The target was a DUF4864 domain-containing protein from an Acidobacteriota bacterium.

Target sequence: MRLAKLGLVAALGATLYAGAVRAAAASEPAPELTPRQVVEAQLAALRANDEPTPDAGIRTAFRFASPENRRTTGPIDHFIAMVKNPVYAPLLNHRAAHLSETTEKDELARIKVTVLPEHGEEAAFVWILARVRAEGCDGCWMTSTVMRVESKHSPFSVAALRER

Starting minibinder sequence: MDPRTEFFLRILEMLLDAADSEEGRKSLKKLKKRLKKGDPPDRKLWKELLVLFNIVSDDDDDDFDEEED

The predicted pose of the binder on its target:
Amino acid sequence: MRLAKLGLVAALGATLYAGAVRAAAASEPAPELTPRQVVEAQLAALRANDEPTPDAGIRTAFRFASPENRRTTGPIDHFIAMVKNPVYAPLLNHRAAHLSETTEKDELARIKVTVLPEHGEEAAFVWILARVRAEGCDGCWMTSTVMRVESKHSPFSVAALRER
Amino acid sequence: MDPRTEFFLRILEMLLDAADSEEGRKSLKKLKKRLKKGDPPDRKLWKELLVLFNIVSDDDDDDFDEEED
Repeated sequence: MRLAKLGLVAALGATLYAGAVRAAAASEPAPELTPRQVVEAQLAALRANDEPTPDAGIRTAFRFASPENRRTTGPIDHFIAMVKNPVYAPLLNHRAAHLSETTEKDELARIKVTVLPEHGEEAAFVWILARVRAEGCDGCWMTSTVMRVESKHSPFSVAALRER
Repeated sequence: MDPRTEFFLRILEMLLDAADSEEGRKSLKKLKKRLKKGDPPDRKLWKELLVLFNIVSDDDDDDFDEEED
């Protein structure tokens, strides 16, 4: 019985389960998680990247990476370096995130994410998720790719003026 | 068609629907055409996608050469 995970539920558990951090209950893929819940879990972890330990957020995001994704972005030390690259770094310790509606087609799902980073201009990403038949997680939604995109469709966008 | 190729084509289609730049769309369409011609969805094709979105640097090239997948 973990006090850190279930202790707060005793007093406010029923009501807090509906709170803003429901994604904190998901730290790894599971068949009952929706595509949106998978993305929310990763964003919540990346927002607090160094809690409880350094790069814990990035390590959580890697747990959701599909086998094919890991072939390209792994091993974990390479993945950490990639996420810390200026392209992806806006996800780390971001102040706010907006998720589009989920576009789901067959065994793929797409969610556009716009973050307001800790510093700098807003950044937009497209999450592509796939439902995988992996050992240990059959029928789970996992991250196939995350692509940085222009943020001109963002509610805050003035990026269209980049002559670009 | 090979199932991996079909899977990658579906990913490219979803990215095309989300792409906002003309250059990005042209590059995605080019990758899509190569897959339909029978090019495998190997690390070289995947790297071209990552370079397009500024995800990999030149120094990361050496890691991909060792995998051959």

All structures and binding effects were predicted computationally; none was measured.

The first variant, Asp63→Lys/Asp69→Pro, altered the acidic tail of the starting binder, which had no reliable placement on the target. With these mutations, the complex was predicted to be about as stable as before. The binding mode stayed unresolved, and the starting design remained the running best.

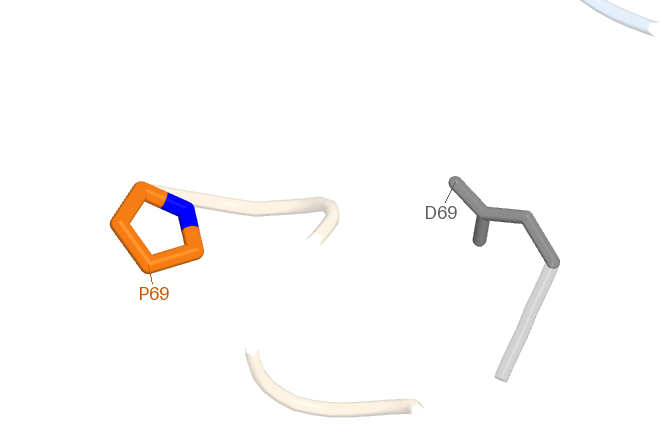
Asp69→Pro, with the old binder overlaid on the new pose (old side chain gray, new orange); target residues, blue in close-ups, were too distant to draw. Here and below, any dashes link polar atoms that lie close in one sampled model; only those that persist from model to model count as bonds in the text.

Arg4→Trp/Trp46→Glu changed binder helices 1 and 3. The predicted consequence was weakened binding, with no dependable contacts to explain it.

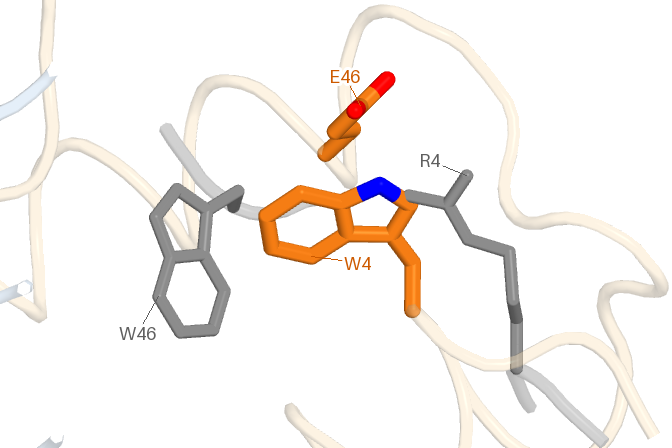
Arg4→Trp/Trp46→Glu, with the old binder overlaid on the new pose and no target residue near enough to draw.

Arg10→His/Ile11→Thr replaced two neighbors in helix 1. Afterward, the binder was expected to hold the target more loosely than the running best did. Both new residues favor helices less, but without a settled pose the cause was uncertain.

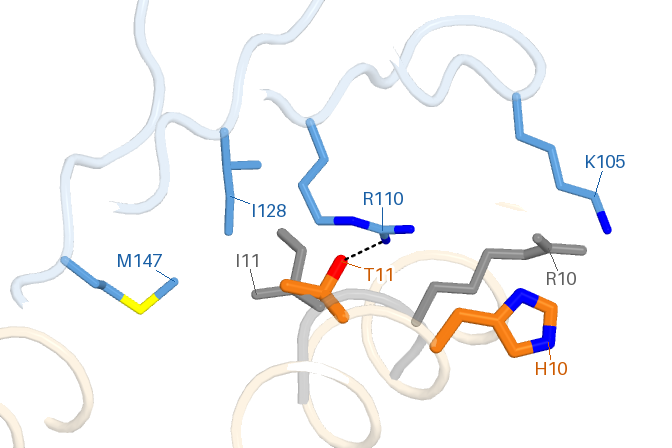
Arg10→His/Ile11→Thr, with the old binder overlaid on the new pose, near target Lys105, Arg110, Ile128 and Met147.

For Arg4→Ser/Leu15→Ile, also in helix 1, the computed affinity declined. No contacts could be assigned to account for this.

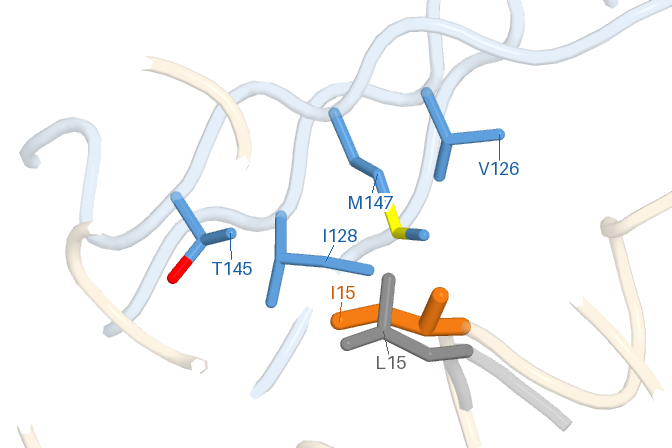
Leu15→Ile with target Val126, Ile128, Thr145 and Met147.

Phe7→Tyr/Trp46→Tyr kept both positions aromatic. Following these mutations, the binder was predicted to bind about as strongly as before. Its placement was still uncertain, and the starting design was retained.

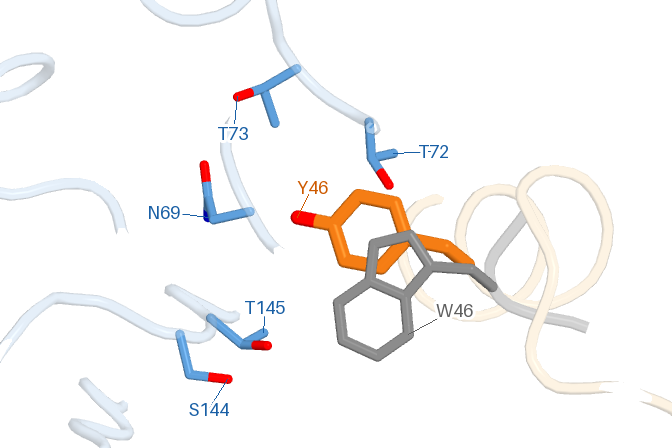
Trp46→Tyr with target Asn69, Thr72, Thr73, Ser144 and Thr145.

Phe7→Lys/Phe53→Glu put charges in place of two aromatic rings with no assignable partners. The modelled complex became more stable, making this variant the running best. A defined pose emerged: binder Lys7 formed a salt bridge with target Glu68, while binder Glu53 hydrogen-bonded to target Thr145 and packed against Met147. Polar pairings unavailable to phenylalanine may have fixed the orientation, although neither mutation was tested alone.

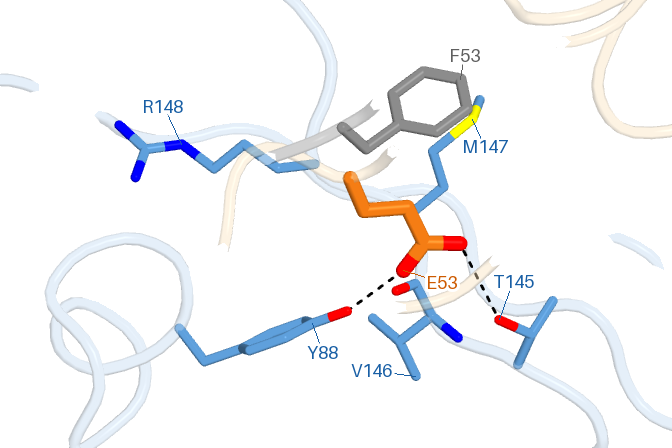
Phe53→Glu with target Tyr88, Thr145, Val146, Met147 and Arg148.

Arg43→Met/Ile55→Val removed an arginine that hydrogen-bonded to the backbone of target Arg71 and rested on Thr72; binder Ile55 had no steady partner. The computed result was weaker binding. The pose became uncertain, possibly because a methionine side chain cannot donate that hydrogen bond.

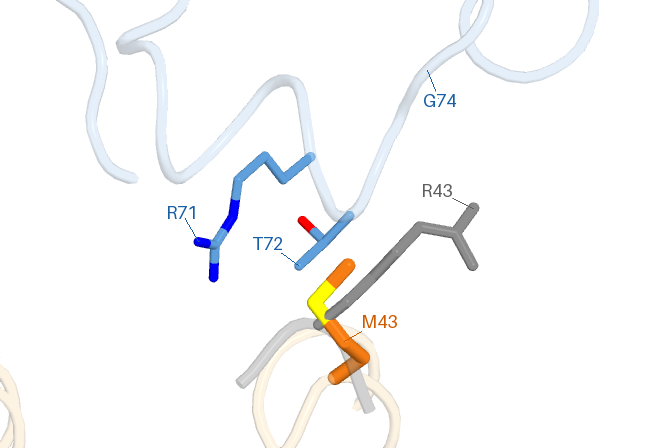
Arg43→Met with target Arg71, Thr72 and Gly74.

Lys7→Arg/Arg43→Ser replaced the same arginine and the lysine paired with target Glu68. After these mutations, the predicted hold on the target was looser than that of the running best. No reliable pose remained. Since position 7 kept its charge, serine's short reach toward target Arg71 was a plausible cause, though not an isolated one.

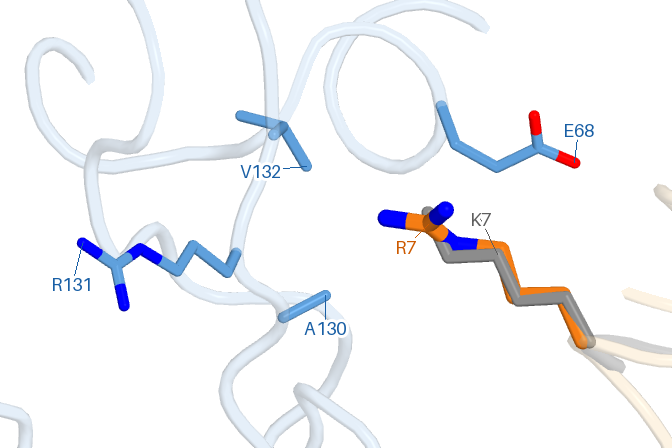
Lys7→Arg with target Glu68, Ala130, Arg131 and Val132.

Leu15→Gly/Glu53→Trp changed two residues that both touched target Thr145 and Met147, the leucine also reaching Ile128. For this variant, predicted affinity declined sharply, and the binding mode was lost. Glycine probably removed nonpolar packing and loosened helix 1, while tryptophan may have been too bulky for its site.

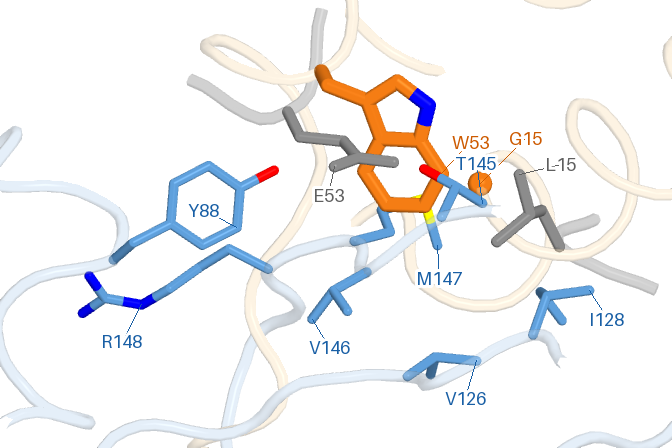
Leu15→Gly/Glu53→Trp, overlaid on the earlier design's pose, with target residues including Tyr88, Ile128, Thr145 and Met147.

Lys7→His/Ser21→Asn altered the salt-bridge partner of target Glu68 and a loop serine lying against target Glu150. Following these mutations, the binder was expected to bind more weakly. Both new residues only grazed the target, and binder Asp20 lost contacts with target Glu150 and Lys152. Histidine, shorter than lysine and mostly neutral, likely made a poor partner for glutamate, though the loop disturbance may also have mattered.

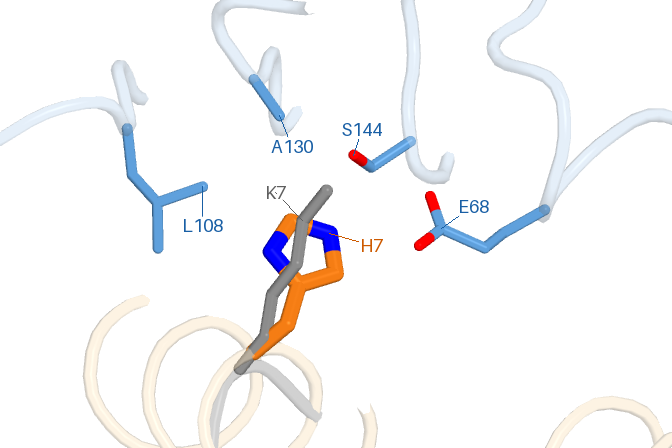
Lys7→His with target Glu68, Leu108, Ala130 and Ser144.

Ala18→Ser/Glu53→Leu replaced an alanine resting on target Val126 and the glutamate hydrogen-bonded to target Thr145. With this pair, the complex was predicted to be more stable, and both mutations were carried forward. Binder Ser18 still touched Val126, while binder Leu53 packed against target Thr145 and Met147 and made a backbone hydrogen bond to target Tyr88. Leucine may have suited this largely nonpolar patch well enough to offset two losses: the backbone hydrogen bond from binder Asp20 to target Lys152, and the contact of binder Ser21 with target Glu150.

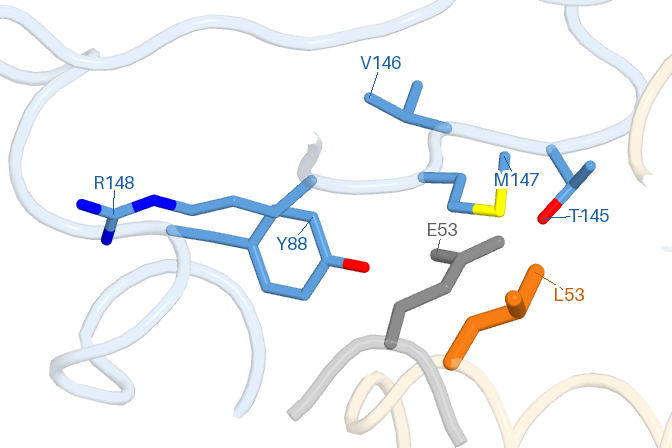
Glu53→Leu with target Tyr88, Thr145, Val146, Met147 and Arg148.

Lys33→Arg/Asn54→Ala changed a helix 2 lysine with no lasting target contact and an asparagine packed against target Val87. The predicted consequence was greatly weakened binding. The binder could no longer be placed reliably. Loss of the asparagine seemed the likelier cause, since the other mutation was conservative.

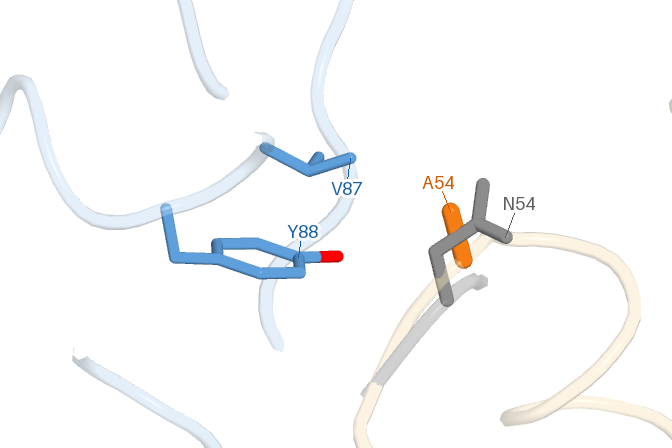
Asn54→Ala, overlaid on the earlier design's pose, with target Val87 and Tyr88.

Asp17→Glu/Leu45→Ile lengthened an acid salt-bridged to target Arg110 and exchanged a leucine without a steady partner. Afterward, the modelled binder held on about as tightly as the running best, which was retained. Binder Glu17 kept the bridge and added packing on Arg110, suggesting that either acid could serve; binder Ile45 remained unengaged.

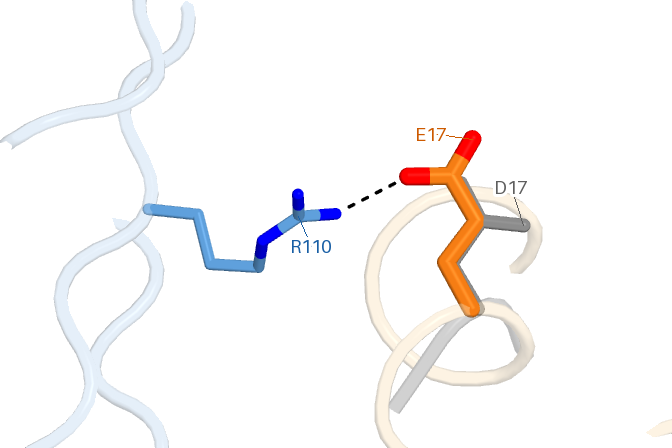
Asp17→Glu with target Arg110.

Arg10→Lys/Asn54→Ala replaced an arginine that packed and formed a salt bridge with target Asp106, along with the asparagine on target Val87. For this variant, computed affinity fell steeply, and no dependable pose remained. A second large loss involving Asn54→Ala suggested that the asparagine mattered in this background.

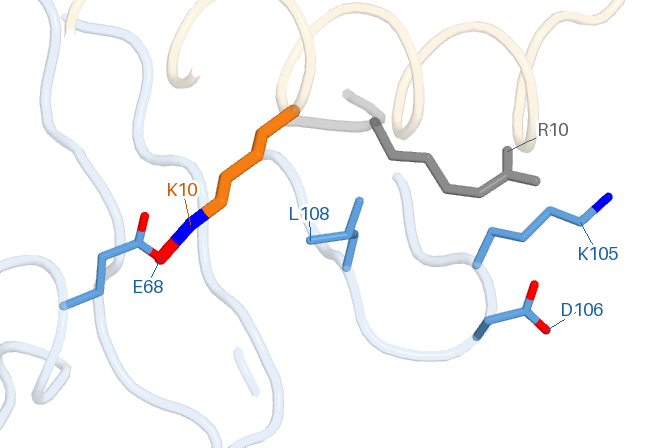
Arg10→Lys with target Glu68, Lys105, Asp106 and Leu108.

Lys47→Arg/Ser57→Gln changed a lysine lying on target Thr72 and a loop serine with no steady contact. Following these mutations, predicted binding was about as strong as before, and neither was kept. Binder Arg47 preserved the packing, as another long basic side chain might, and Gln57 merely brushed target Asn85.

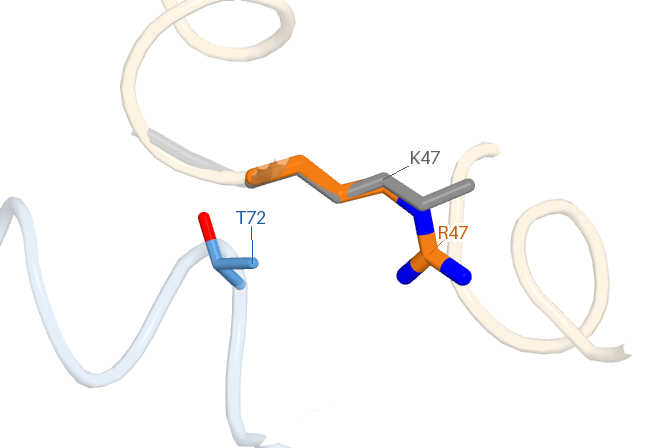
Lys47→Arg with target Thr72.

Arg10→Lys/Val56→Gly altered the partner of target Asp106 and a loop valine resting on target Thr72. With both in place, the computed complex was more stable, and this variant became the running best. Binder Lys10 kept the salt bridge, while Gly56 only skimmed target Val87. Binder Leu50 gained contacts with target Thr73 and Met82, and binder Ile55 left target Tyr88. Glycine may have let helix 3 settle differently. The result also argued against Arg10→Lys alone having caused the earlier loss.

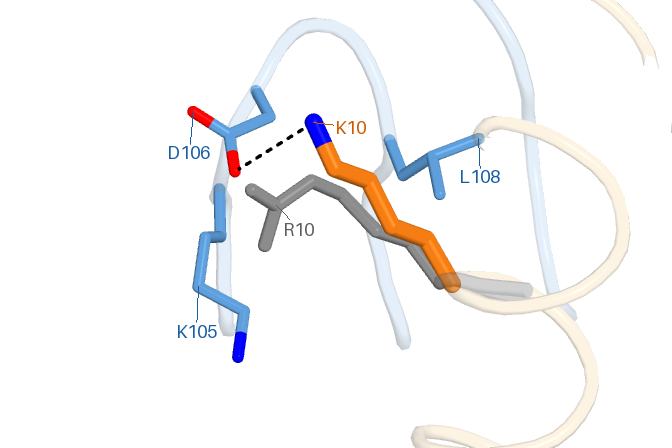
Arg10→Lys with target Lys105, Asp106 and Leu108.

Asp20→Ser/Asn54→Ala replaced an aspartate that hydrogen-bonded to the backbone of target Glu150 while lying near its negative charge, and the asparagine, which now touched target Met82. The predicted consequence was strengthened binding, and both mutations were kept. Binder Ser20 preserved the hydrogen bond and packed against target Val149 and Glu150, probably relieving charge repulsion. Binder Ala54 made only glancing contacts, and Leu50 shifted from target Thr73 and Met82 to Asn69. Alanine at position 54 may have become tolerable after the preceding rearrangement, or its cost may have been outweighed by the serine.

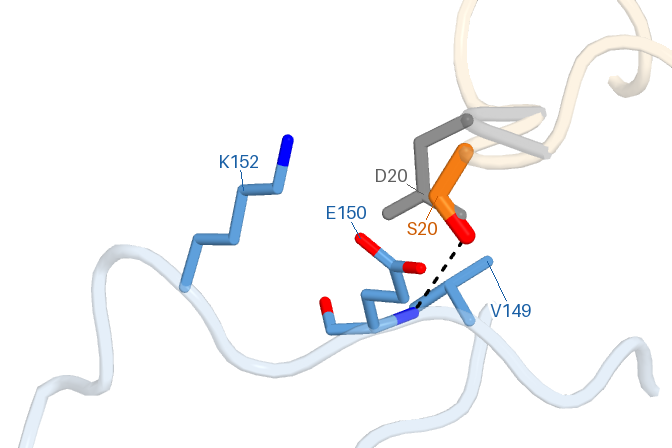
Asp20→Ser with target Val149, Glu150 and Lys152.

This last variant was the best overall, with a confidently modelled interface and far better predicted binding than the starting design.

Final sequence: MDPRTEKFLKILEMLLDSASSEEGRKSLKKLKKRLKKGDPPDRKLWKELLVLLAIGSDDDDDDFDEEED

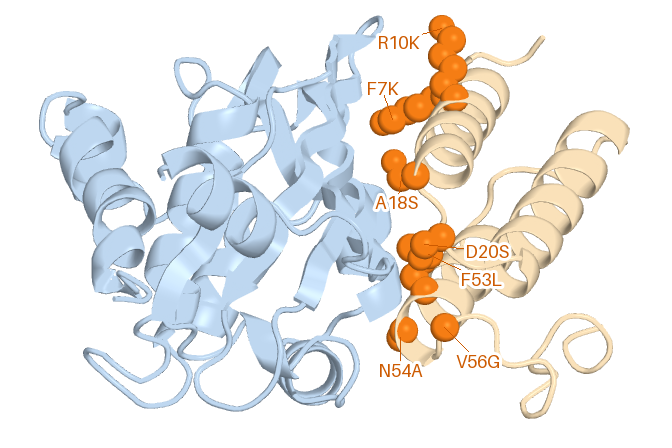
The final complex, with the target pale blue, the binder pale orange and side chains differing from the start as orange spheres.

Overall, the predictions favored a nonpolar face on binder helix 1, with Ile11, Met14 and Leu15 covering target Leu108, Ile128 and Met147, and a small residue at position 18 against target Val126. Complementary charges flanked this face: lysine at 7 for target Glu68, lysine or arginine at 10 for target Asp106, and either acid at 17 for target Arg110. At position 20, a neutral hydrogen-bond donor suited the backbone of target Glu150.

On binder helix 3, they favored Arg43 reaching the backbone of target Arg71, Trp46 against target Glu68, a long basic residue at 47 and Leu50 on target Thr72, and Leu53 on target Thr145 and Met147. Disfavored variants carried glycine at 15 with tryptophan at 53, had histidine at 7, or lacked Arg43, and an acid beside target Glu150 appeared best avoided. Because mutations came in pairs, these preferences remained inferences, and Asn54→Ala showed that one mutation could accompany either a large predicted loss or a gain, depending on the rest of the binder.